# Side-chain swaps in a minibinder against ribosomal protein L36

The target is ribosomal protein L36 from Cyanophyceae.

Target sequence: MKQPSQLTRLIWDFYRENQQELDQLQLLANCRVFRRWGVLHIQCLTQEMGEALTQVYSLIREPVSQMRLAPKIKISVKNITVAVFYVKSDRIMA

Starting binder sequence: SERGYKYYYLRVARDKNGNLYIRETGFARSESEAEEARRRGFLVFPFGSPEAVALLDRTFREEQEARRRAEAQ

Backbone model:
Amino acid sequence: MKQPSQLTRLIWDFYRENQQELDQLQLLANCRVFRRWGVLHIQCLTQEMGEALTQVYSLIREPVSQMRLAPKIKISVKNITVAVFYVKSDRIMA
Amino acid sequence: SERGYKYYYLRVARDKNGNLYIRETGFARSESEAEEARRRGFLVFPFGSPEAVALLDRTFREEQEARRRAEAQ
Repeated sequence: MKQPSQLTRLIWDFYRENQQELDQLQLLANCRVFRRWGVLHIQCLTQEMGEALTQVYSLIREPVSQMRLAPKIKISVKNITVAVFYVKSDRIMA
Repeated sequence: SERGYKYYYLRVARDKNGNLYIRETGFARSESEAEEARRRGFLVFPFGSPEAVALLDRTFREEQEARRRAEAQ
């Protein structure tokens, strides 16, 4: 039996008052979510899951950006990288 | 932020094997909510705090190591 990682639970907890967003992020329960070397990795087993994760990327990015958990998010399917997103998008004034 | 959160708070503990884990989390929108969390014994951090990121990273690493050990047995 696989339990969600603490990182997954933190992301879900960010949306505890937002059931619609929580429902969209339930697919993370079927993914391996971890942070290593400054990268937040989301590993899933199927291409369909990888595509679904990309469609909800903004919901994943928000808590990662706000809490500064990682500068980069990598989504992979069967250990093949299918998407890389850079999280820091703050404007630099001057 | 869109959600209005300005702080988050954590209660961390050690399991019987000494592994650090997050027992409880929460988010606060105001100084008064943050102060209430502190009174309840939470560690409270503003968003972006390097100290909070380091603590979370330790808990994530210890979790990964504990899971790896369990799989190797």

Every structure here is predicted, and every binding outcome is inferred from those models rather than measured.

## 1. Leucine 56 to tryptophan

Swapping binder leucine 56 to tryptophan is predicted to be harmful. The leucine, in helix 2, rests against target Leu10, and the indole also reaches Gln6 and Leu7. However, binder Phe60 loses target Gln6 and binder Ser1 loses target Gln66, suggesting that the bulk shifts the fit. The starting design remains the baseline.

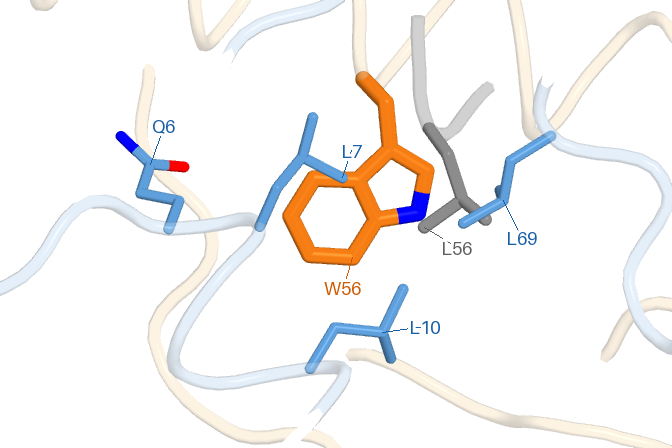
Leucine 56 to tryptophan, with the old side chain gray, the new one orange, and target Gln6, Leu7, Leu10 and Leu69 blue. These views use one predicted model apiece and draw its polar contacts as dashes; a bond that most other predictions lack is treated as absent in the text.

## 2. Glutamate 63 to tyrosine

With glutamate 63 changed to tyrosine, predicted binding is weaker. This helix 2 glutamate lies against target Ser5 and Gln6 and hydrogen-bonds to the Gln6 backbone. Tyrosine finds no lasting partner, so a polar anchor appears to be lost.

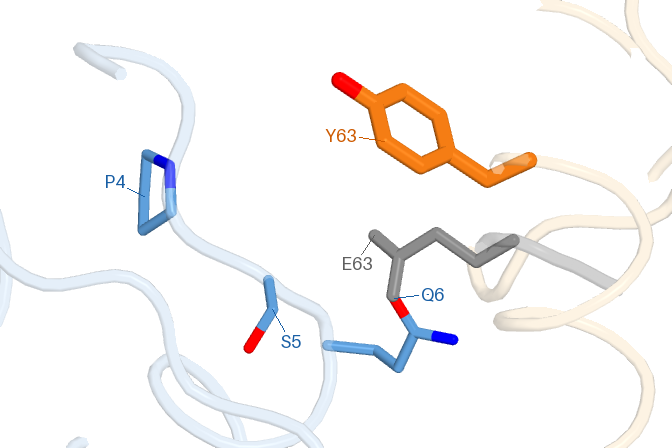
Glutamate 63 to tyrosine, beside target Pro4, Ser5 and Gln6.

## 3. Phenylalanine 60 to isoleucine

Computed binding goes up on changing phenylalanine 60 to isoleucine. From helix 2, the ring touches target Gln6 and Leu7, whereas isoleucine meets Leu7 and Arg35. Binder Arg3 gains a salt bridge to target Glu21, and binder Thr59 a hydrogen bond to target Gln6. The smaller side chain may let the helix settle, despite some lost contact with target Gln66 and Met67. This design becomes the baseline.

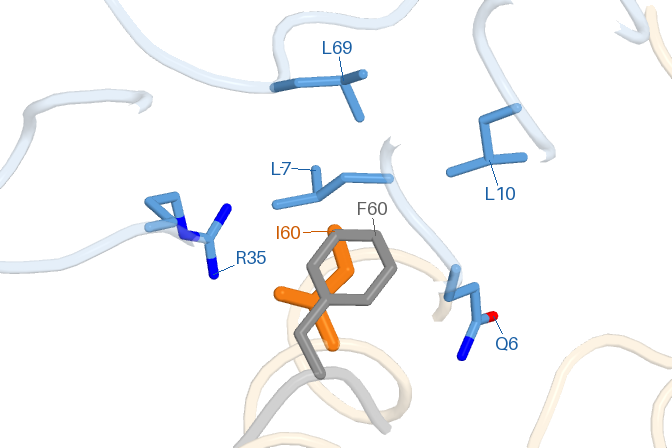
Phenylalanine 60 to isoleucine, among target Gln6, Leu7, Leu10 and Arg35.

## 4. Threonine 25 to alanine, isoleucine 60 to leucine

Together, threonine 25 to alanine and isoleucine 60 to leucine are predicted to be very harmful. In strand 2, alanine keeps the backbone hydrogen bond to target Arg16 but gives up threonine's packing against Leu10 and Asp13. Leucine retains isoleucine's partners. The contacts point toward position 25, but neither swap is tested alone.

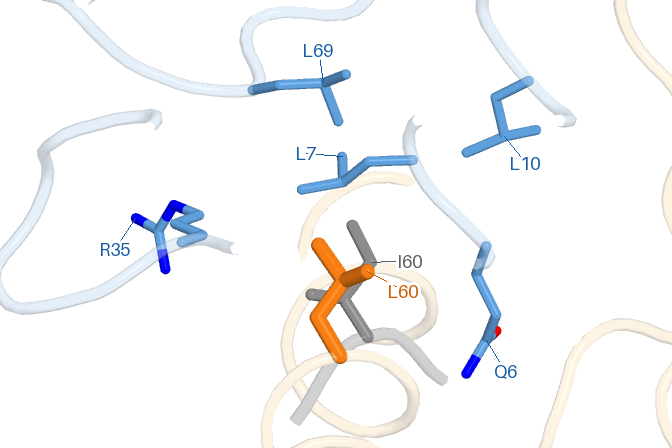
Isoleucine 60 to leucine, among target Gln6, Leu7, Leu10 and Arg35.

## 5. Glutamate 2 to serine

Changing glutamate 2 to serine leaves computed binding about level. The loop glutamate sits near the like charge of target Glu62, while serine hydrogen-bonds to it. This sensible chemistry brings no clear gain, and the swap is not kept.

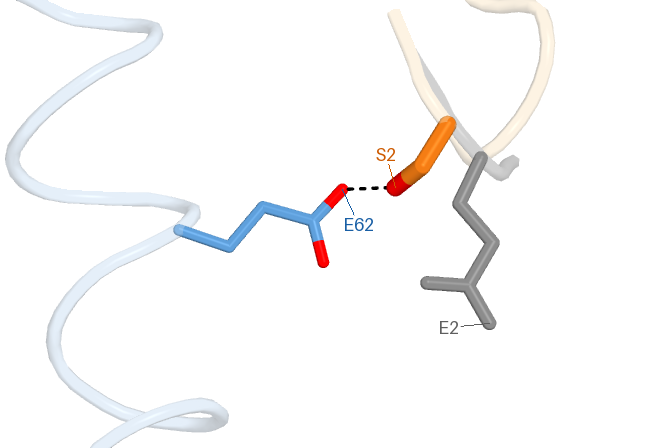
Glutamate 2 to serine, next to target Glu62.

## 6. Glycine 26 to aspartate

The design with glycine 26 changed to aspartate is predicted to bind far worse. The strand 2 glycine only grazes target Arg16. Aspartate forms a salt bridge with it, but binder Arg3 loses its bridge to target Glu21. Possibly the strand cannot take this side chain without strain.

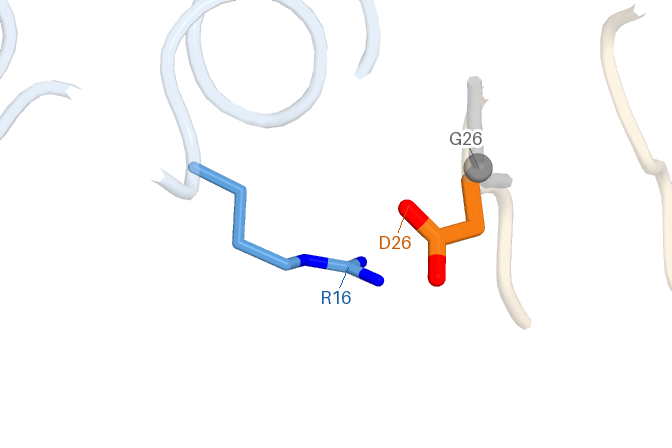
Glycine 26 to aspartate, next to target Arg16.

## 7. Glutamine 64 to asparagine

Shortening glutamine 64 to asparagine weakens predicted binding. Both amides hydrogen-bond from helix 2 to the backbone of target Arg35, but only glutamine also nestles against Phe34 and Arg35. Its extra methylene probably supplies the reach to do both.

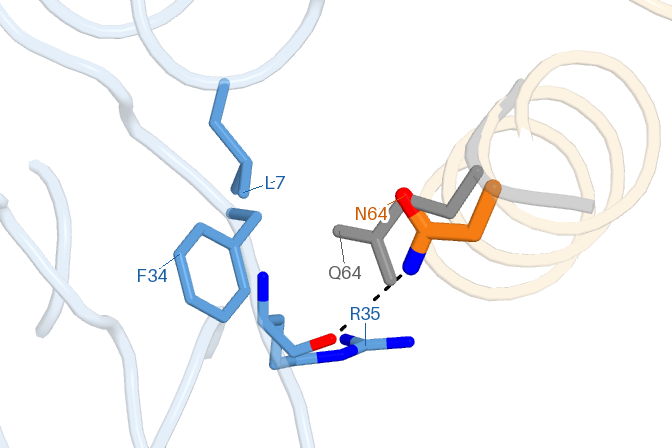
Glutamine 64 to asparagine, with target Leu7, Phe34 and Arg35.

## 8. Phenylalanine 27 to leucine, glutamine 64 to methionine

Computed binding drops sharply with phenylalanine 27 to leucine plus glutamine 64 to methionine. In the baseline, the strand 2 ring spans target Asp13, Phe14 and Met67. Leucine offers less surface, and methionine lacks the amide that bonds to target Arg35. The variant cannot be placed reliably, so its contacts are unknown and either swap could be responsible.

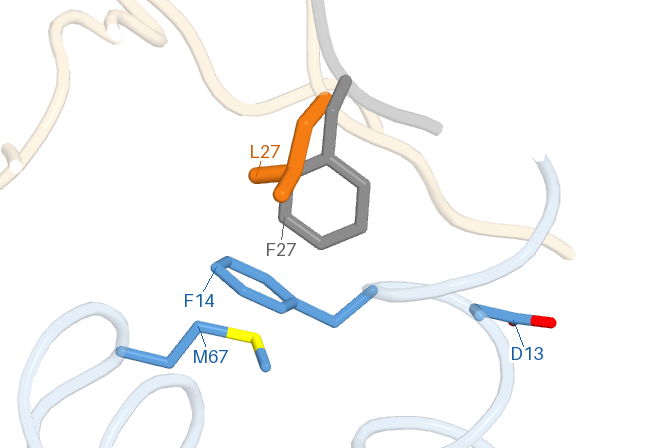
Phenylalanine 27 to leucine, overlaid on the baseline pose near target Asp13, Phe14 and Met67.

## 9. Threonine 25 to tyrosine, glutamate 63 to threonine

Pairing threonine 25 to tyrosine with glutamate 63 to threonine makes predicted binding much weaker. Tyrosine touches target Leu10 and Met67 but forfeits Asp13 and the backbone bond to Arg16. Binder Thr63 scarcely reaches target Gln6. Hydrogen bonds vanish at both sites, and both losses may matter.

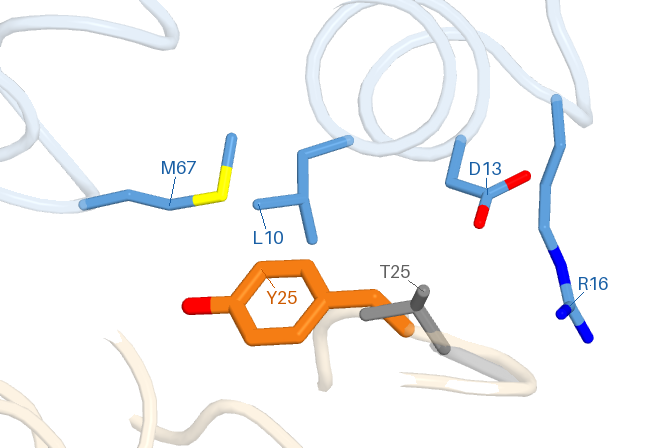
Threonine 25 to tyrosine, with target Leu10, Asp13, Arg16 and Met67.

## 10. Threonine 25 to leucine, valine 53 to tryptophan

This design, carrying threonine 25 to leucine and valine 53 to tryptophan, is predicted to bind worse. Leucine keeps target Asp13 and Arg16 but loses Leu10. In helix 2, tryptophan adds target Met67 to valine's contact with Arg68. Hydrogen bonds to target Gln3 and Gln6 disappear elsewhere, hinting that the larger pair displaces the binder.

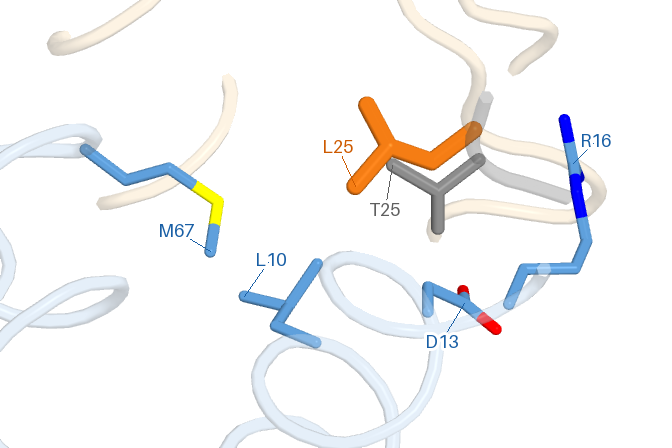
Threonine 25 to leucine, with target Leu10, Asp13, Arg16 and Met67.

## 11. Threonine 59 to tyrosine, glutamine 64 to tryptophan

Threonine 59 to tyrosine and glutamine 64 to tryptophan send computed binding far down. Tyrosine gives up threonine's hydrogen bond to target Gln6 and makes no stable contact. Tryptophan lies against target Arg32 and Phe34, without glutamine's bond to the Arg35 backbone. Aromatic bulk seems a poor substitute for these polar links from helix 2.

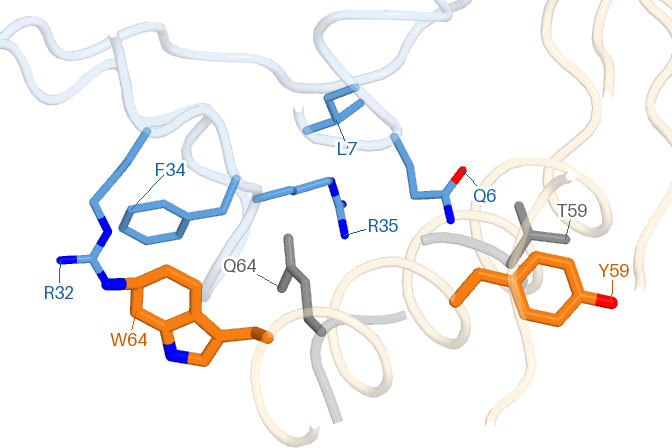
Threonine 59 to tyrosine and glutamine 64 to tryptophan, near target Gln6, Arg32, Phe34 and Arg35.

## 12. Arginine 3 to glutamate

Swapping arginine 3 to glutamate is predicted to be severely harmful. The loop arginine lies along target Phe14 and Tyr15, hydrogen-bonds to Asn18 and pairs with Glu21. No dependable arrangement emerges for the variant, but repulsion from target Glu21 and nearby Glu62 is a plausible cause.

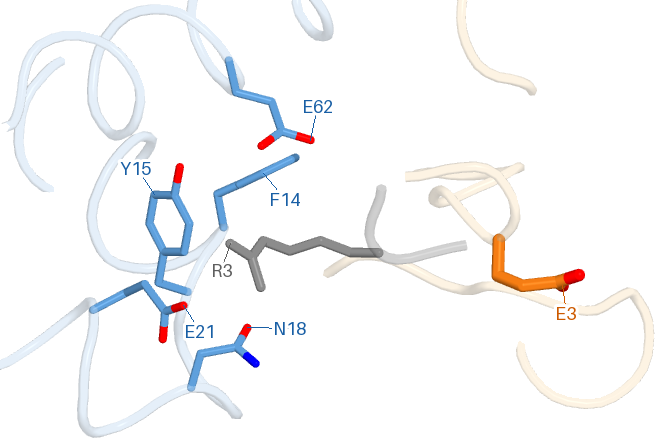
Arginine 3 to glutamate, overlaid on the baseline pose near target Phe14, Tyr15, Asn18, Glu21 and Glu62.

## 13. Serine 1 to histidine, valine 53 to tyrosine

Predicted binding is far weaker with serine 1 to histidine and valine 53 to tyrosine. Histidine loses the terminal serine's contact with target Gln66, while tyrosine covers Met67 as well as Arg68. Other losses include the salt bridge from binder Arg29 to target Glu17. This design alone cannot separate the two swaps.

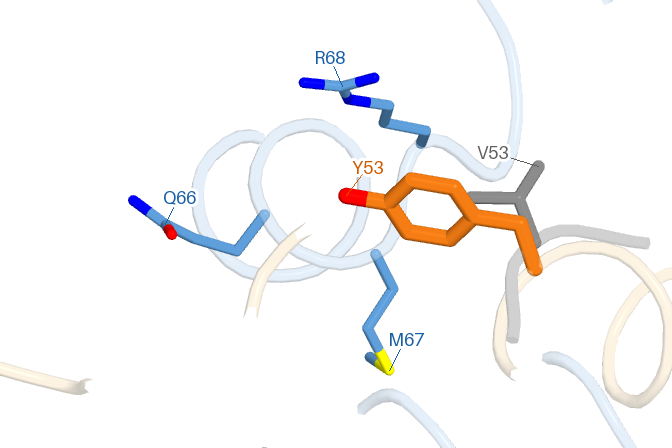
Valine 53 to tyrosine, beside target Gln66, Met67 and Arg68.

## 14. Valine 53 to tyrosine

By itself, valine 53 to tyrosine is predicted to be very harmful, enough to account for the previous result. The phenol adds target Met67 and a hydrogen bond to the Gln66 backbone. Yet binder Arg3 loses target Glu21, and binder Phe27 loses target Asp13. Local gains apparently come at the expense of the wider fit.

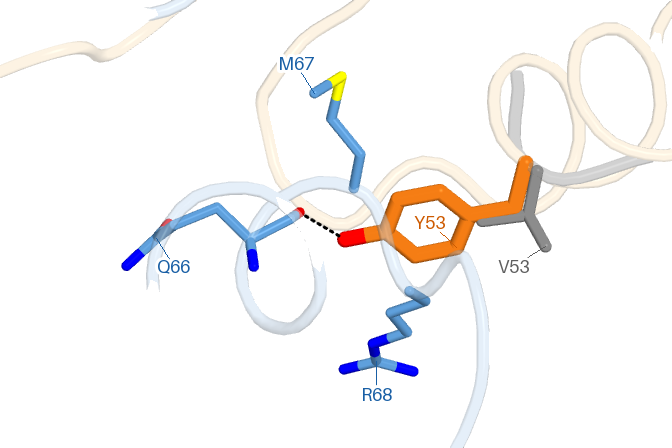
Valine 53 to tyrosine as a single swap, beside target Gln66, Met67 and Arg68.

## 15. Glutamate 2 to serine, phenylalanine 47 to leucine

Predicted binding is stronger with glutamate 2 to serine and phenylalanine 47 to leucine. Serine replaces the like-charge encounter at target Glu62 with a backbone hydrogen bond. In a binder loop, leucine settles against target Gln66, which the ring only brushed. Since serine alone changes little in design 5, the gain likely comes from leucine or the combination. Both swaps join the baseline.

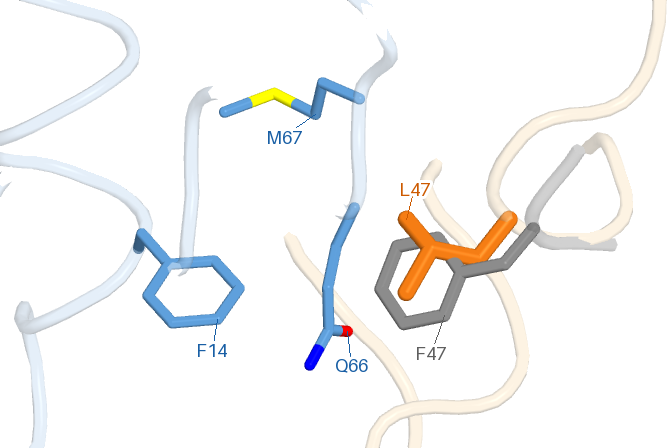
Phenylalanine 47 to leucine, with target Phe14, Gln66 and Met67.

## 16. Glutamine 64 to glutamate

Computed binding goes down on swapping glutamine 64 to glutamate. The new residue only skims target Phe34 and loses both packing and hydrogen bonding at Arg35. Although similar in shape, a carboxylate cannot donate a hydrogen bond, which may explain the loss.

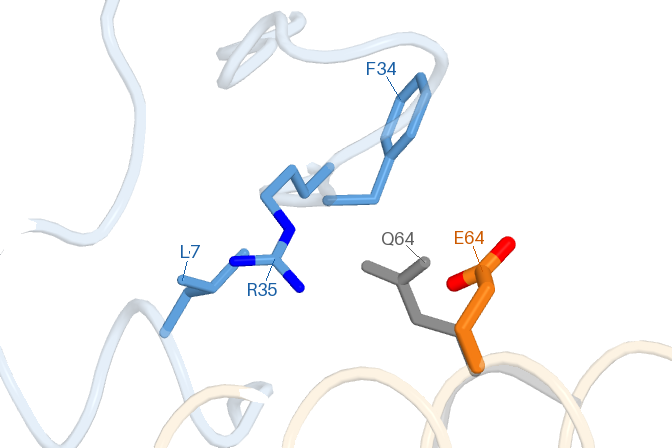
Glutamine 64 to glutamate, with target Leu7, Phe34 and Arg35.

## 17. Tyrosine 8 to isoleucine

Changing tyrosine 8 to isoleucine is predicted to be helpful. The strand 1 tyrosine hardly meets target Met67, whereas isoleucine fits against it. Binder Leu47 now reaches that methionine too, and binder Gly48 gains a backbone hydrogen bond to target Arg68. A compact nonpolar group may let this region close up. This design becomes the baseline.

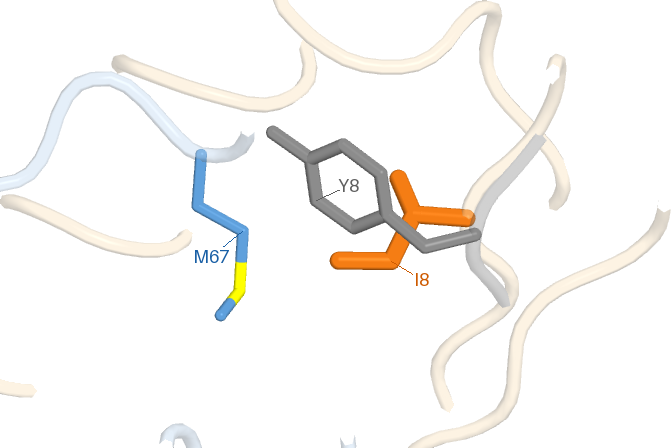
Tyrosine 8 to isoleucine, next to target Met67.

## 18. Leucine 56 to tryptophan

On this baseline, leucine 56 to tryptophan lowers computed binding. Tryptophan keeps target Leu10 but trades Met67 for Arg68 and Leu69. Binder Val53 loses target Arg68, and binder Ile60 loses target Arg35. As in design 1, the indole seems to disturb its neighbors.

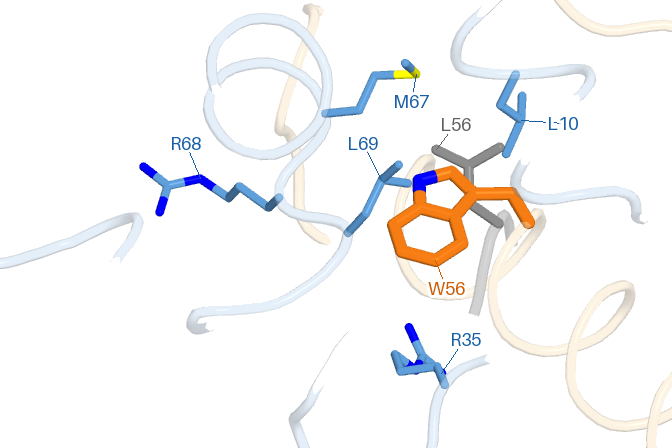
Leucine 56 to tryptophan, among target Leu10, Arg35, Met67, Arg68 and Leu69.

## 19. Aspartate 57 to glutamate

Lengthening aspartate 57 to glutamate is predicted to be harmless, though no improvement. The salt bridge from helix 2 to target Arg35 fades to a glancing contact, perhaps offset by a hydrogen bond from binder Thr59 to target Gln6. The baseline keeps aspartate.

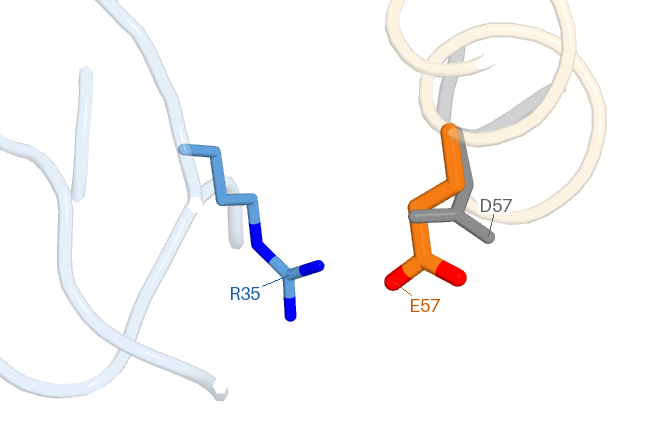
Aspartate 57 to glutamate, next to target Arg35.

## What the target wants from a binder

Design 17 is the best overall and is predicted to bind far better than the start. It carries glutamate 2 to serine, tyrosine 8 to isoleucine, phenylalanine 47 to leucine and phenylalanine 60 to isoleucine, and its interface is modelled with confidence.

Final binder sequence: SSRGYKYIYLRVARDKNGNLYIRETGFARSESEAEEARRRGFLVFPLGSPEAVALLDRTIREEQEARRRAEAQ

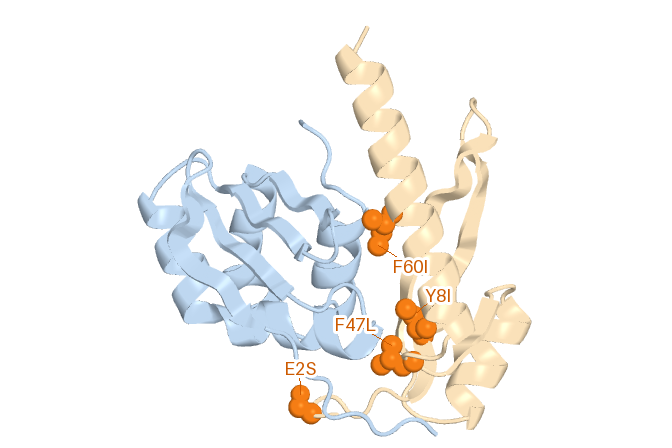
The final complex, with the target pale blue, the binder pale orange, and side chains that differ from the start as orange spheres.

The predictions favor aliphatic over aromatic side chains at binder positions 8 and 47, against target Met67, and at 60, against target Leu7 and Arg35. They also favor keeping binder Thr25, Gly26 and Phe27 along the target stretch from Leu10 to Arg16.

Around this packing, the preferred polar groups are binder Arg3 facing target Glu21, and binder Glu63 and Gln64 bonding to the target backbone at Gln6 and Arg35. Binder position 57 accepts either acid, and position 2 accepts serine.

The predictions disfavor large rings at binder positions 53, 56 and 63, acids at 3, 26 and 64, and a shorter amide at 64. A swap that adds contacts locally can still weaken predicted binding, apparently by unsettling those elsewhere.